# Pairing a minibinder with a Bordetella CheW-like domain

The site on this CheW-like domain-containing protein from Bordetella posed a mixed chemical problem. An exposed β-strand edge offered backbone hydrogen bonds, while the surface around it combined aliphatic side chains, which favor burial, with arginines, which need water or a polar partner. A 72-residue minibinder had to accommodate all of these together.

Target sequence: MASPGPRARTSGTRTRRLFLRFDIGTERYALAASDIVRILPLMPLKRLPAAPAWVAGILLYGGEPVPVVDLSALATAQAAAVQASTRLAVVAYRPTPGAAGRHLGLLLEHATETVHYDTEEFQSYGLDNRDAPYLGPVLADARGMVQCVRIADLLPASVRERLFQDAEQAGAAP

Starting binder: MRIVEVEFNDRTVRIEVPDDAEVLVFYDRNDDGRYLLILIEAYDDDGEYRRFKLAIDEDGNVIYQEYYPAYR

Co-folded model of the target and the binder:
Amino acid sequence: MASPGPRARTSGTRTRRLFLRFDIGTERYALAASDIVRILPLMPLKRLPAAPAWVAGILLYGGEPVPVVDLSALATAQAAAVQASTRLAVVAYRPTPGAAGRHLGLLLEHATETVHYDTEEFQSYGLDNRDAPYLGPVLADARGMVQCVRIADLLPASVRERLFQDAEQAGAAP
Amino acid sequence: MRIVEVEFNDRTVRIEVPDDAEVLVFYDRNDDGRYLLILIEAYDDDGEYRRFKLAIDEDGNVIYQEYYPAYR
């Protein structure tokens, strides 16, 4: 009996990607590593009294003021728990087409686990999430359902314009 | 191969990684102080997905490194 041929090529399935897992209450979410610039411990934020309650404040990152979104407050109106596992994820964010890349901060609960998912296993669940467009497709892992978050769809246009207005003013003013 | 540069404690940490590697960088702390944790994942020459963890203290010393299959 002839031996099997050479080991089958395994490098052709390059759709597995690294994710940061986090929670909102009892629901499990994931954020793609490709969106993440850095993950920071909790630190004090400058409050923004006129912003929506789910805007946690401003973080100074590398000299740049970075608005921080509390995803728990955004999704459930309940602020993220302040625990040892709570983290600040600095993500890449482009507020307008053609503008220089900026940053957005995300306040995330239980954000200490990294996982590798096959992105082709994510599926839409058939509902148009117009009220929560940042909620992406889902997959099931060994512990249940996980939902991906879409950074580009996180901020409503009116909030985005208020939080990043200095980028437009800087480009318009000599 | 490509270089990932990370600013930490007035140092620039430079790590050479495969071109297709995914990288996560955590700034964290424990009872002993602040540290940098770098997670690197890439396919090796055999097509296996590998994870490398590297922890660097405030003095620039590697205090932990580890290789695992990335599948979990």

Every structure and outcome here came from computation, and none from an assay. Each trial mutated the template, meaning the best binder so far, and was compared with it. Target residues are always labelled as such, and all others belong to the binder.

## The paired strand

In the starting model, binder strand 3 lay along the target's edge, with V25 and Y27 making backbone hydrogen bonds to target I39.

Trial 1 made D28K, replacing an aspartate that formed a salt bridge with target R87. This mutation was expected to lower affinity for the target sharply. The variant could not be placed with confidence, plausibly because lysine turned an attraction to the arginine into repulsion.

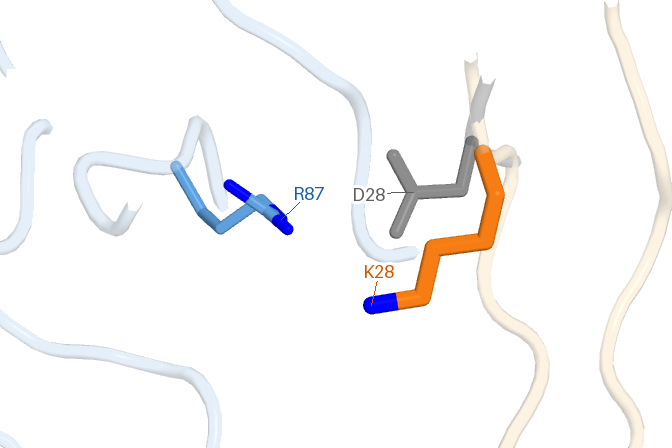
D28K laid onto the template's pose beside target R87, with the old side chain gray, the new one orange and the target blue. Only one of the repeated predictions is pictured each time, with dashes for its possible hydrogen bonds; only those that persist from model to model count as bonds in the text.

Trial 2 combined E22L/F26Y/R29I/E48D. E22 had rested against target R17 and L18 and hydrogen-bonded to the latter's backbone, while F26 had covered target L20, I39 and T114. R29 had only grazed target P41, and E48 target R7 and T10. Computationally, this binder bound very unfavorably compared with the template. No reliable arrangement emerged. Losing the hydrogen bond at 22 or bringing a hydroxyl onto a nonpolar patch could have been responsible, but neither was tested alone.

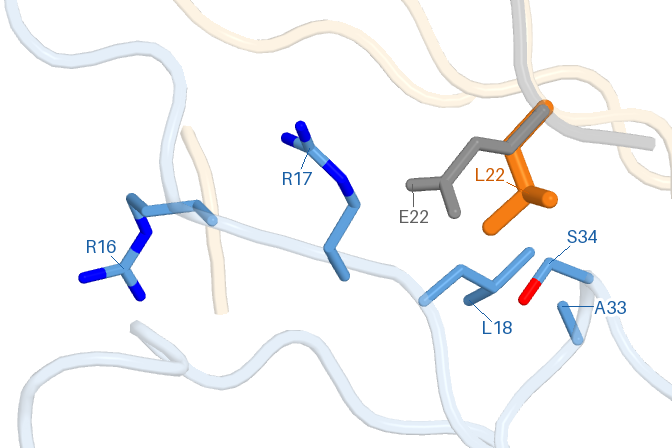
E22L laid onto the template's pose, with target R16, R17, L18, A33 and S34.

Trial 3 made D28E, lengthening the acid paired with target R87. Following this mutation, the modelled complex showed improved binding. The salt bridge persisted, and elsewhere Y49 gained contact with target R16. The extra methylene may have let the carboxylate meet the arginine more comfortably. D28E entered the template.

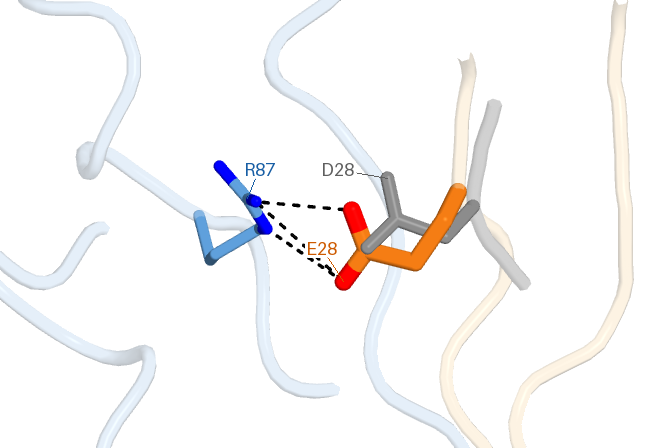
D28E beside target R87.

## Where strand 3 meets its neighbors

Trial 4 made E22A/F26H/Y27F/Y49I. E22 and F26 had held the contacts described above, Y27 had lain against target R38 and L40, and Y49 against target R16 and H116. For this combination, predicted binding got much worse. The binder's position became uncertain. Alanine could not supply the glutamate's hydrogen bond, and histidine was more polar than phenylalanine, so several losses may have added up.

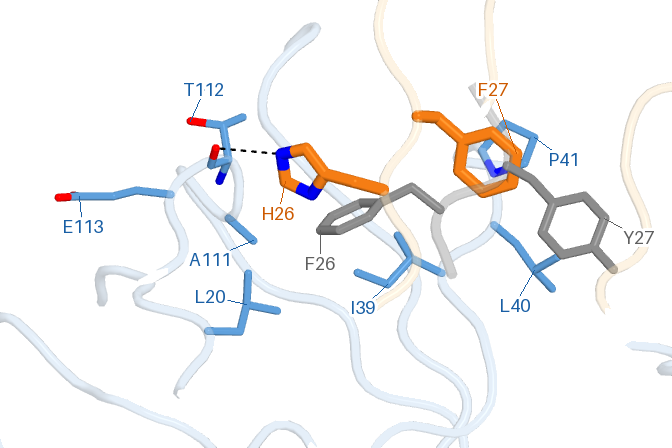
F26H/Y27F near target L20, I39, L40 and P41.

Trial 5 made E22M/L39Y/Y43S/Y71Q. Besides E22's bond to target L18, this involved L39 against target T114, Y71 against target H116, and Y43, which touched target R14 and bonded to the backbone of target R16. Given these mutations, binding was expected to be greatly diminished. M22 touched target L18 and A33 without the hydrogen bond, and Y39 still met target T114. S43 and Q71 made no lasting contact, and E41 left target L18. The missing bonds to the target's backbone were a likely part of the cost.

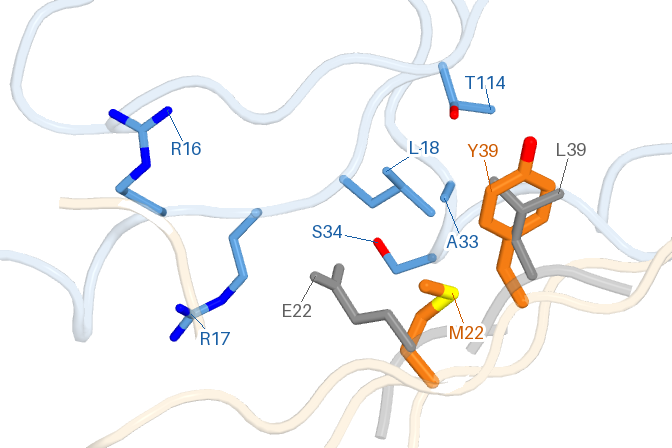
E22M/L39Y with target R17, L18, A33 and T114.

Trial 6 made V6I/E22D/E41Q/Y71D. V6 had touched target R38, E22 target R17 and L18, E41 target L18, and Y71 target H116. Together, the mutations were expected to raise affinity. D22 kept the bond to the target backbone and added a salt bridge with target R17, while Y49 gained a bond to the backbone of target L18. I6 and Q41 kept their predecessors' partners, and D71 only brushed the target. The shorter acid may have positioned its charge better, although its contribution was not isolated. All four mutations were carried forward.

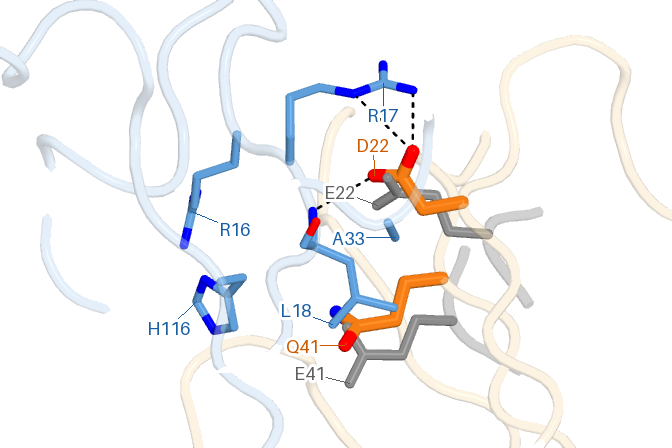
E22D/E41Q with target R16, R17, L18, A33 and H116.

## The tail and strand 5

Trial 7 made E7P/D31R/A70L/D71S. E7 and D31 had lacked stable target contacts, A70 had skimmed target H116, and D71 target R16 and H116. Computationally, the variant bound favorably compared with the template. L70 settled against target H116 and used its backbone to hydrogen-bond with target R16. P7 and S71 made only glancing contact, and R31 none that lasted. D22 also reached target A33, while Y49 lost its bond to target L18. The larger nonpolar side chain at 70 may have anchored the tail, though the other mutations could have contributed. All four joined the template.

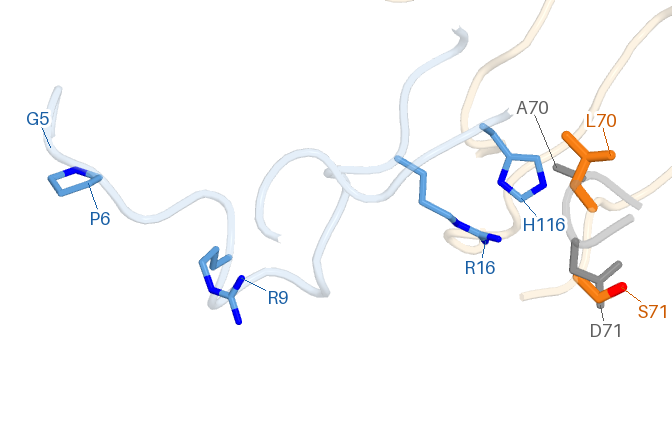
A70L/D71S with target G5, P6, R9, R16 and H116.

Trial 8 made S71N, where serine had lightly touched target R16 and H116. Following it, the complex showed essentially unchanged predicted binding. The backbone of N71 formed a hydrogen bond with target H116, but such a bond in a loop may do little more than replace one with water. The template kept serine.

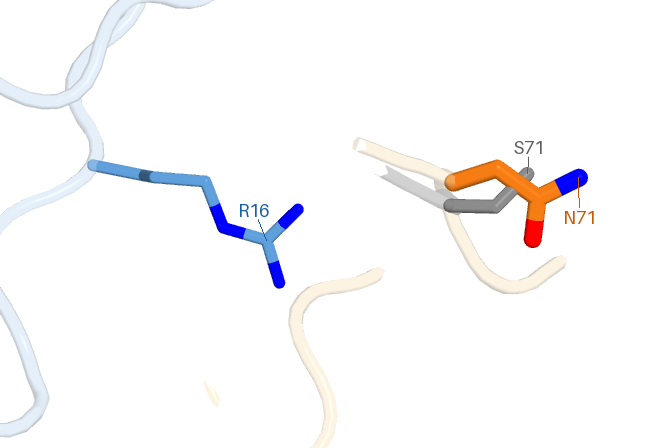
S71N beside target R16.

Trial 9 made R51F, removing an arginine that hydrogen-bonded to target T114. With this mutation, predicted binding got worse. F51 found no steady partner, and L70 lost its hold on target R16 and H116. A new salt bridge from D20 to target R14 apparently did not compensate. Since phenylalanine's ring cannot replace the hydrogen bond, the result suggested that this position's polar link mattered.

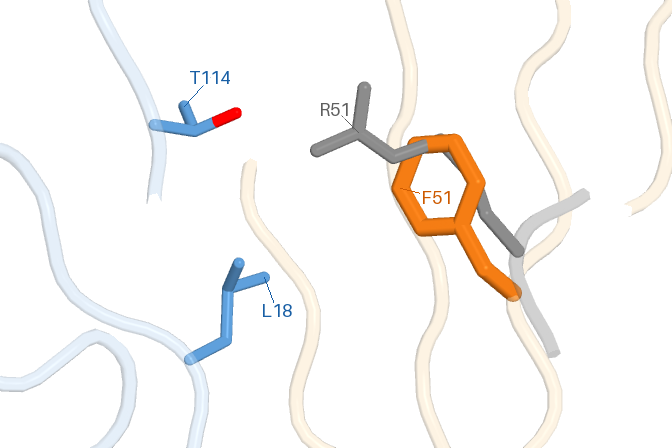
R51F with target L18 and T114.

## The nonpolar patch and its borders

Trial 10 made I6S/F26I/R51P/S71H. I6 had leaned on target R38, F26 had covered target L20, I39 and T114, R51 had bonded to target T114, and S71 had grazed target R16 and H116. Given this set, the expected binding was far weaker. The binder shifted, and I26 reached only target I39. P51 and H71 sat free, and L39 and Q41 lost their packing. S6 bonded to target R38, and D20 and D22 engaged target R14. Reduced nonpolar coverage and a proline within a strand probably outweighed these additions.

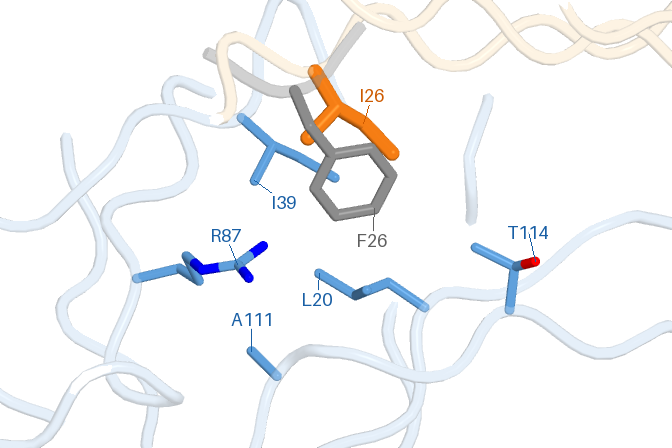
F26I with target L20, I39, R87, A111 and T114.

Trial 11 made L24F/Y27I/E28T/S71Y. L24 had nestled among target L18, A33, I36 and T114, and Y27 against target R38 and L40. E28 had paired with target R87, while S71 was peripheral. These mutations were expected to lower affinity greatly. The binder adopted a different placement, with F24 on target I39 and L40, I27 paired with the backbone of target T112 and T114, and T28 bonded to target T114. Crowding at 24 and loss of the salt bridge may have disfavored the original pairing.

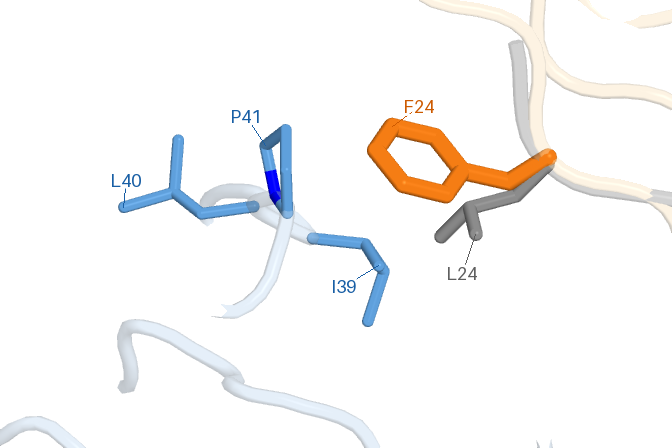
L24F with target I39, L40 and P41, the template laid onto the new pose.

Trial 12 made V23F/L24E/F26I/Y49S. V23 had only brushed target A33, whereas L24 and F26 had covered the nonpolar patch and Y49 had met target R16 and H116. Computationally, this binder compared very poorly with the template. No dependable complex was predicted. Burying a carboxylate at 24 would be costly, and the removal of aromatic surface may have compounded the loss.

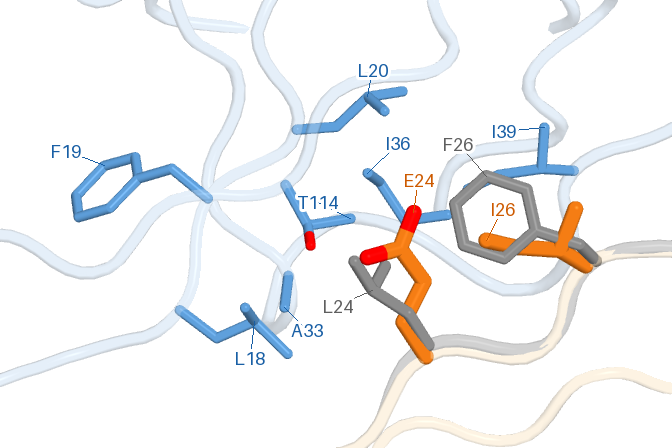
L24E/F26I laid onto the template's pose, with target L18, L20, A33, I36, I39 and T114.

Trial 13 made D22N/V25A/R29Y/S71V. D22 had engaged target R17, L18 and A33, and V25 had touched target R38 while pairing with target I39. R29 and S71 had scarcely reached the target. Following these mutations, the modelled complex showed severely impaired binding. Its geometry was too uncertain to assign contacts. Neutralizing the acid would remove its salt bridge, and alanine favors strands less than valine, so either could have contributed.

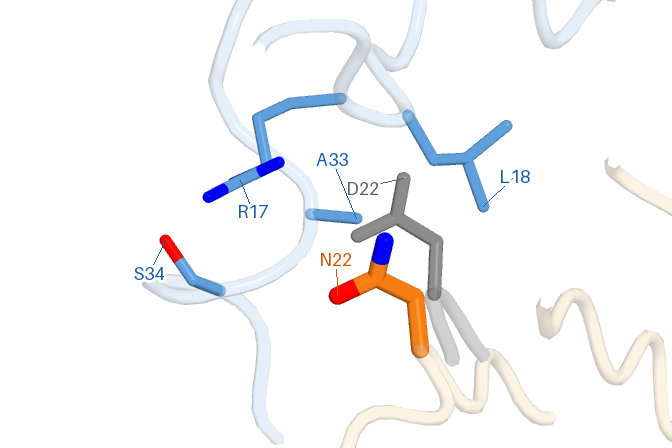
D22N with target R17, L18, A33 and S34.

## The arginine flanks and the aromatic contacts

Trial 14 made V4Y/E5H/Q41R/Y43M. V4 had skimmed target R38, to which E5's backbone bonded. Q41 had touched target L18, and Y43 had lain on target R14 while bonding to the backbone of target T15 and R16. Here, predicted binding got worse. The binder shifted and M43 disengaged. R41 bonded to the backbone of target R14 and R16 but lay close to the positive charge of target R17. That repulsion and the loss of tyrosine's contacts were plausible causes.

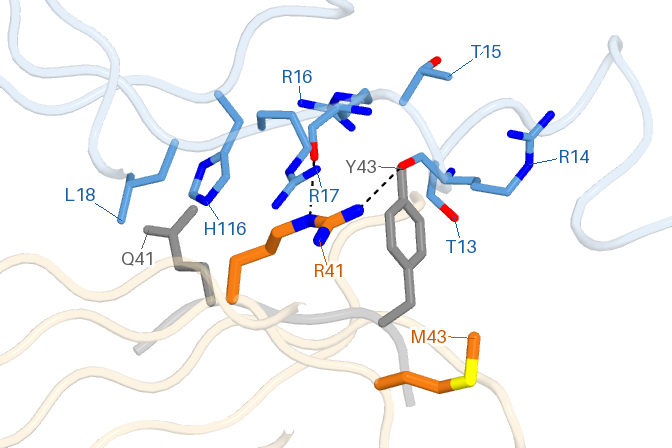
Q41R/Y43M with target T13 through L18 and H116.

Trial 15 made V4K/E5D/F26L/Y27E. V4, E5 and Y27 had all bordered target R38, while F26 had spanned target L20, I39 and T114. Given these mutations, binding was expected to be about unaltered. K4 and D5 lost contact, L26 touched only target I39, and I6 left target R38. However, E27 preserved the strand pairing and packing and added a salt bridge to target R38, which P7's backbone also engaged. Polar gains may have balanced the lost packing. The template was retained.

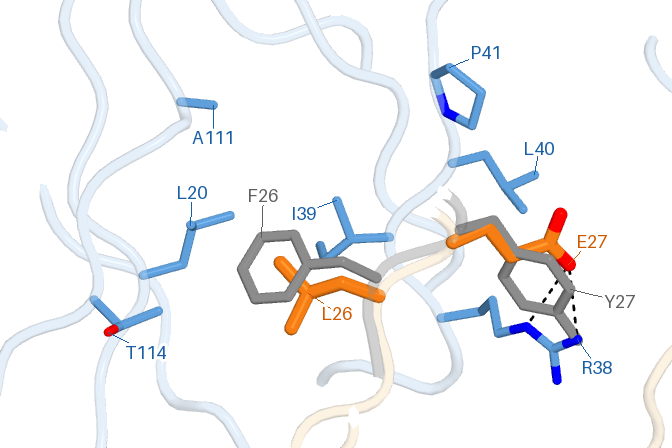
F26L/Y27E with target L20, R38, I39, L40 and T114.

Trial 16 made Y27H, where tyrosine had rested on target R38 and L40 and paired with target I39. The mutation was expected to leave affinity roughly intact. Histidine preserved those contacts, although L70 lost its bond to target R16. Position 27 seemed to depend more on backbone pairing than on a particular ring. The template kept tyrosine.

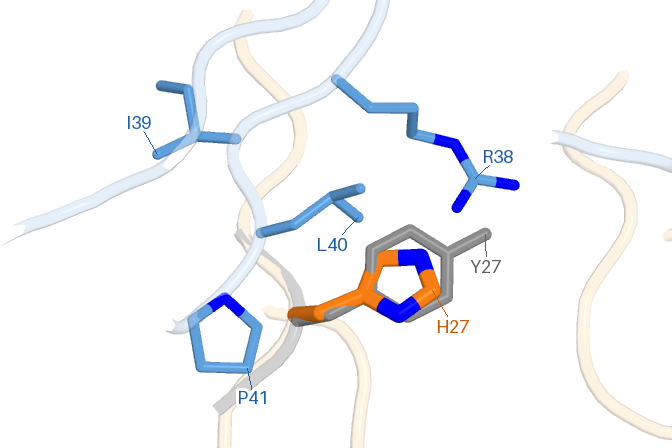
Y27H with target R38, I39, L40 and P41.

Trial 17 made F26W, enlarging the ring that sat on target L20, I39 and T114. Computationally, the tryptophan variant bound far less favorably than the template. It had no trustworthy placement, so contacts could not explain the result. The simplest inference was that the indole did not fit the available space.

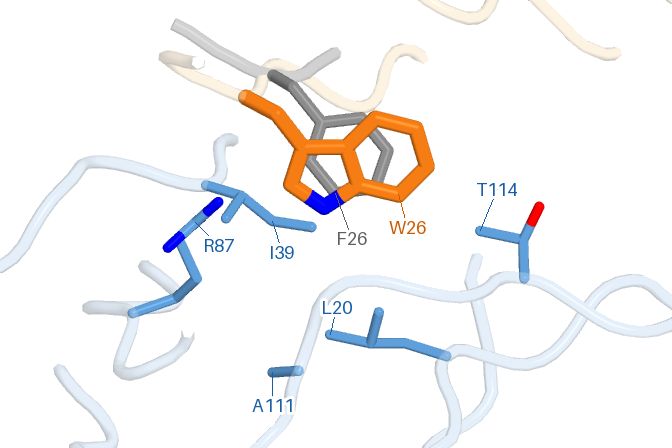
F26W with target L20, I39, R87, A111 and T114.

Trial 18 made I6Y/F26S/Y43H/R51K. I6 had contacted target R38, F26 the nonpolar patch, Y43 target R14 through R16, and R51 target T114. Following these mutations, the complex showed greatly impaired predicted binding. In a shifted arrangement, S26 touched only target I39, and Y6 merely grazed target V37 and R38. H43 stayed on target R14 without the backbone bonds, and K51 had no lasting partner. Losses spread across the interface probably accounted for the decline.

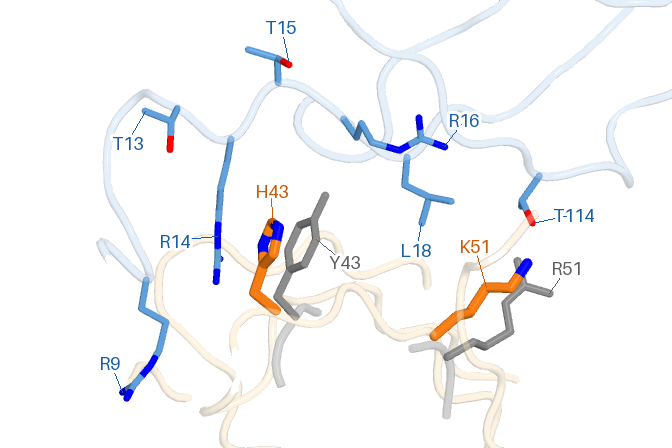
Y43H/R51K with target R14, T15, R16, L18 and T114.

## What this target wants from a binder

The best design was the template from trial 7, carrying V6I/E7P/E22D/D28E/D31R/E41Q/A70L/Y71S. It was predicted to bind far better than the starting design, with a confidently modelled interface.

Final binder: MRIVEIPFNDRTVRIEVPDDADVLVFYERNRDGRYLLILIQAYDDDGEYRRFKLAIDEDGNVIYQEYYPLSR

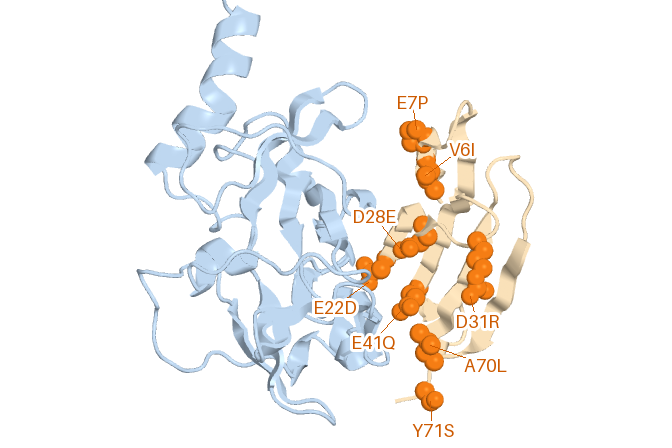
The final complex, with the target pale blue, the binder pale orange and side chains that differ from the start as orange spheres.

The predictions favored a strand paired with target I39 through positions 25 and 27, with an acid near each end: aspartate at 22 for target R17 and glutamate at 28 for target R87. Between the acids, they favored leucine at 24 and phenylalanine at 26 on the nonpolar patch. Leucine at 26 was tolerated in a combination that included glutamate at 27, and position 27 also accepted histidine.

Around that strand, the favored design placed Y43 against the backbone of target T15 and R16, R51 against target T114, and Y49 and L70 against target R16 and H116. Single mutations argued against lysine at 28, tryptophan at 26 and phenylalanine at 51. Combined mutations argued, less directly, against a neutral residue at 22, charge or extra bulk at 24, polar side chains at 26, a positive charge at 41 and replacement of the tyrosine at 43.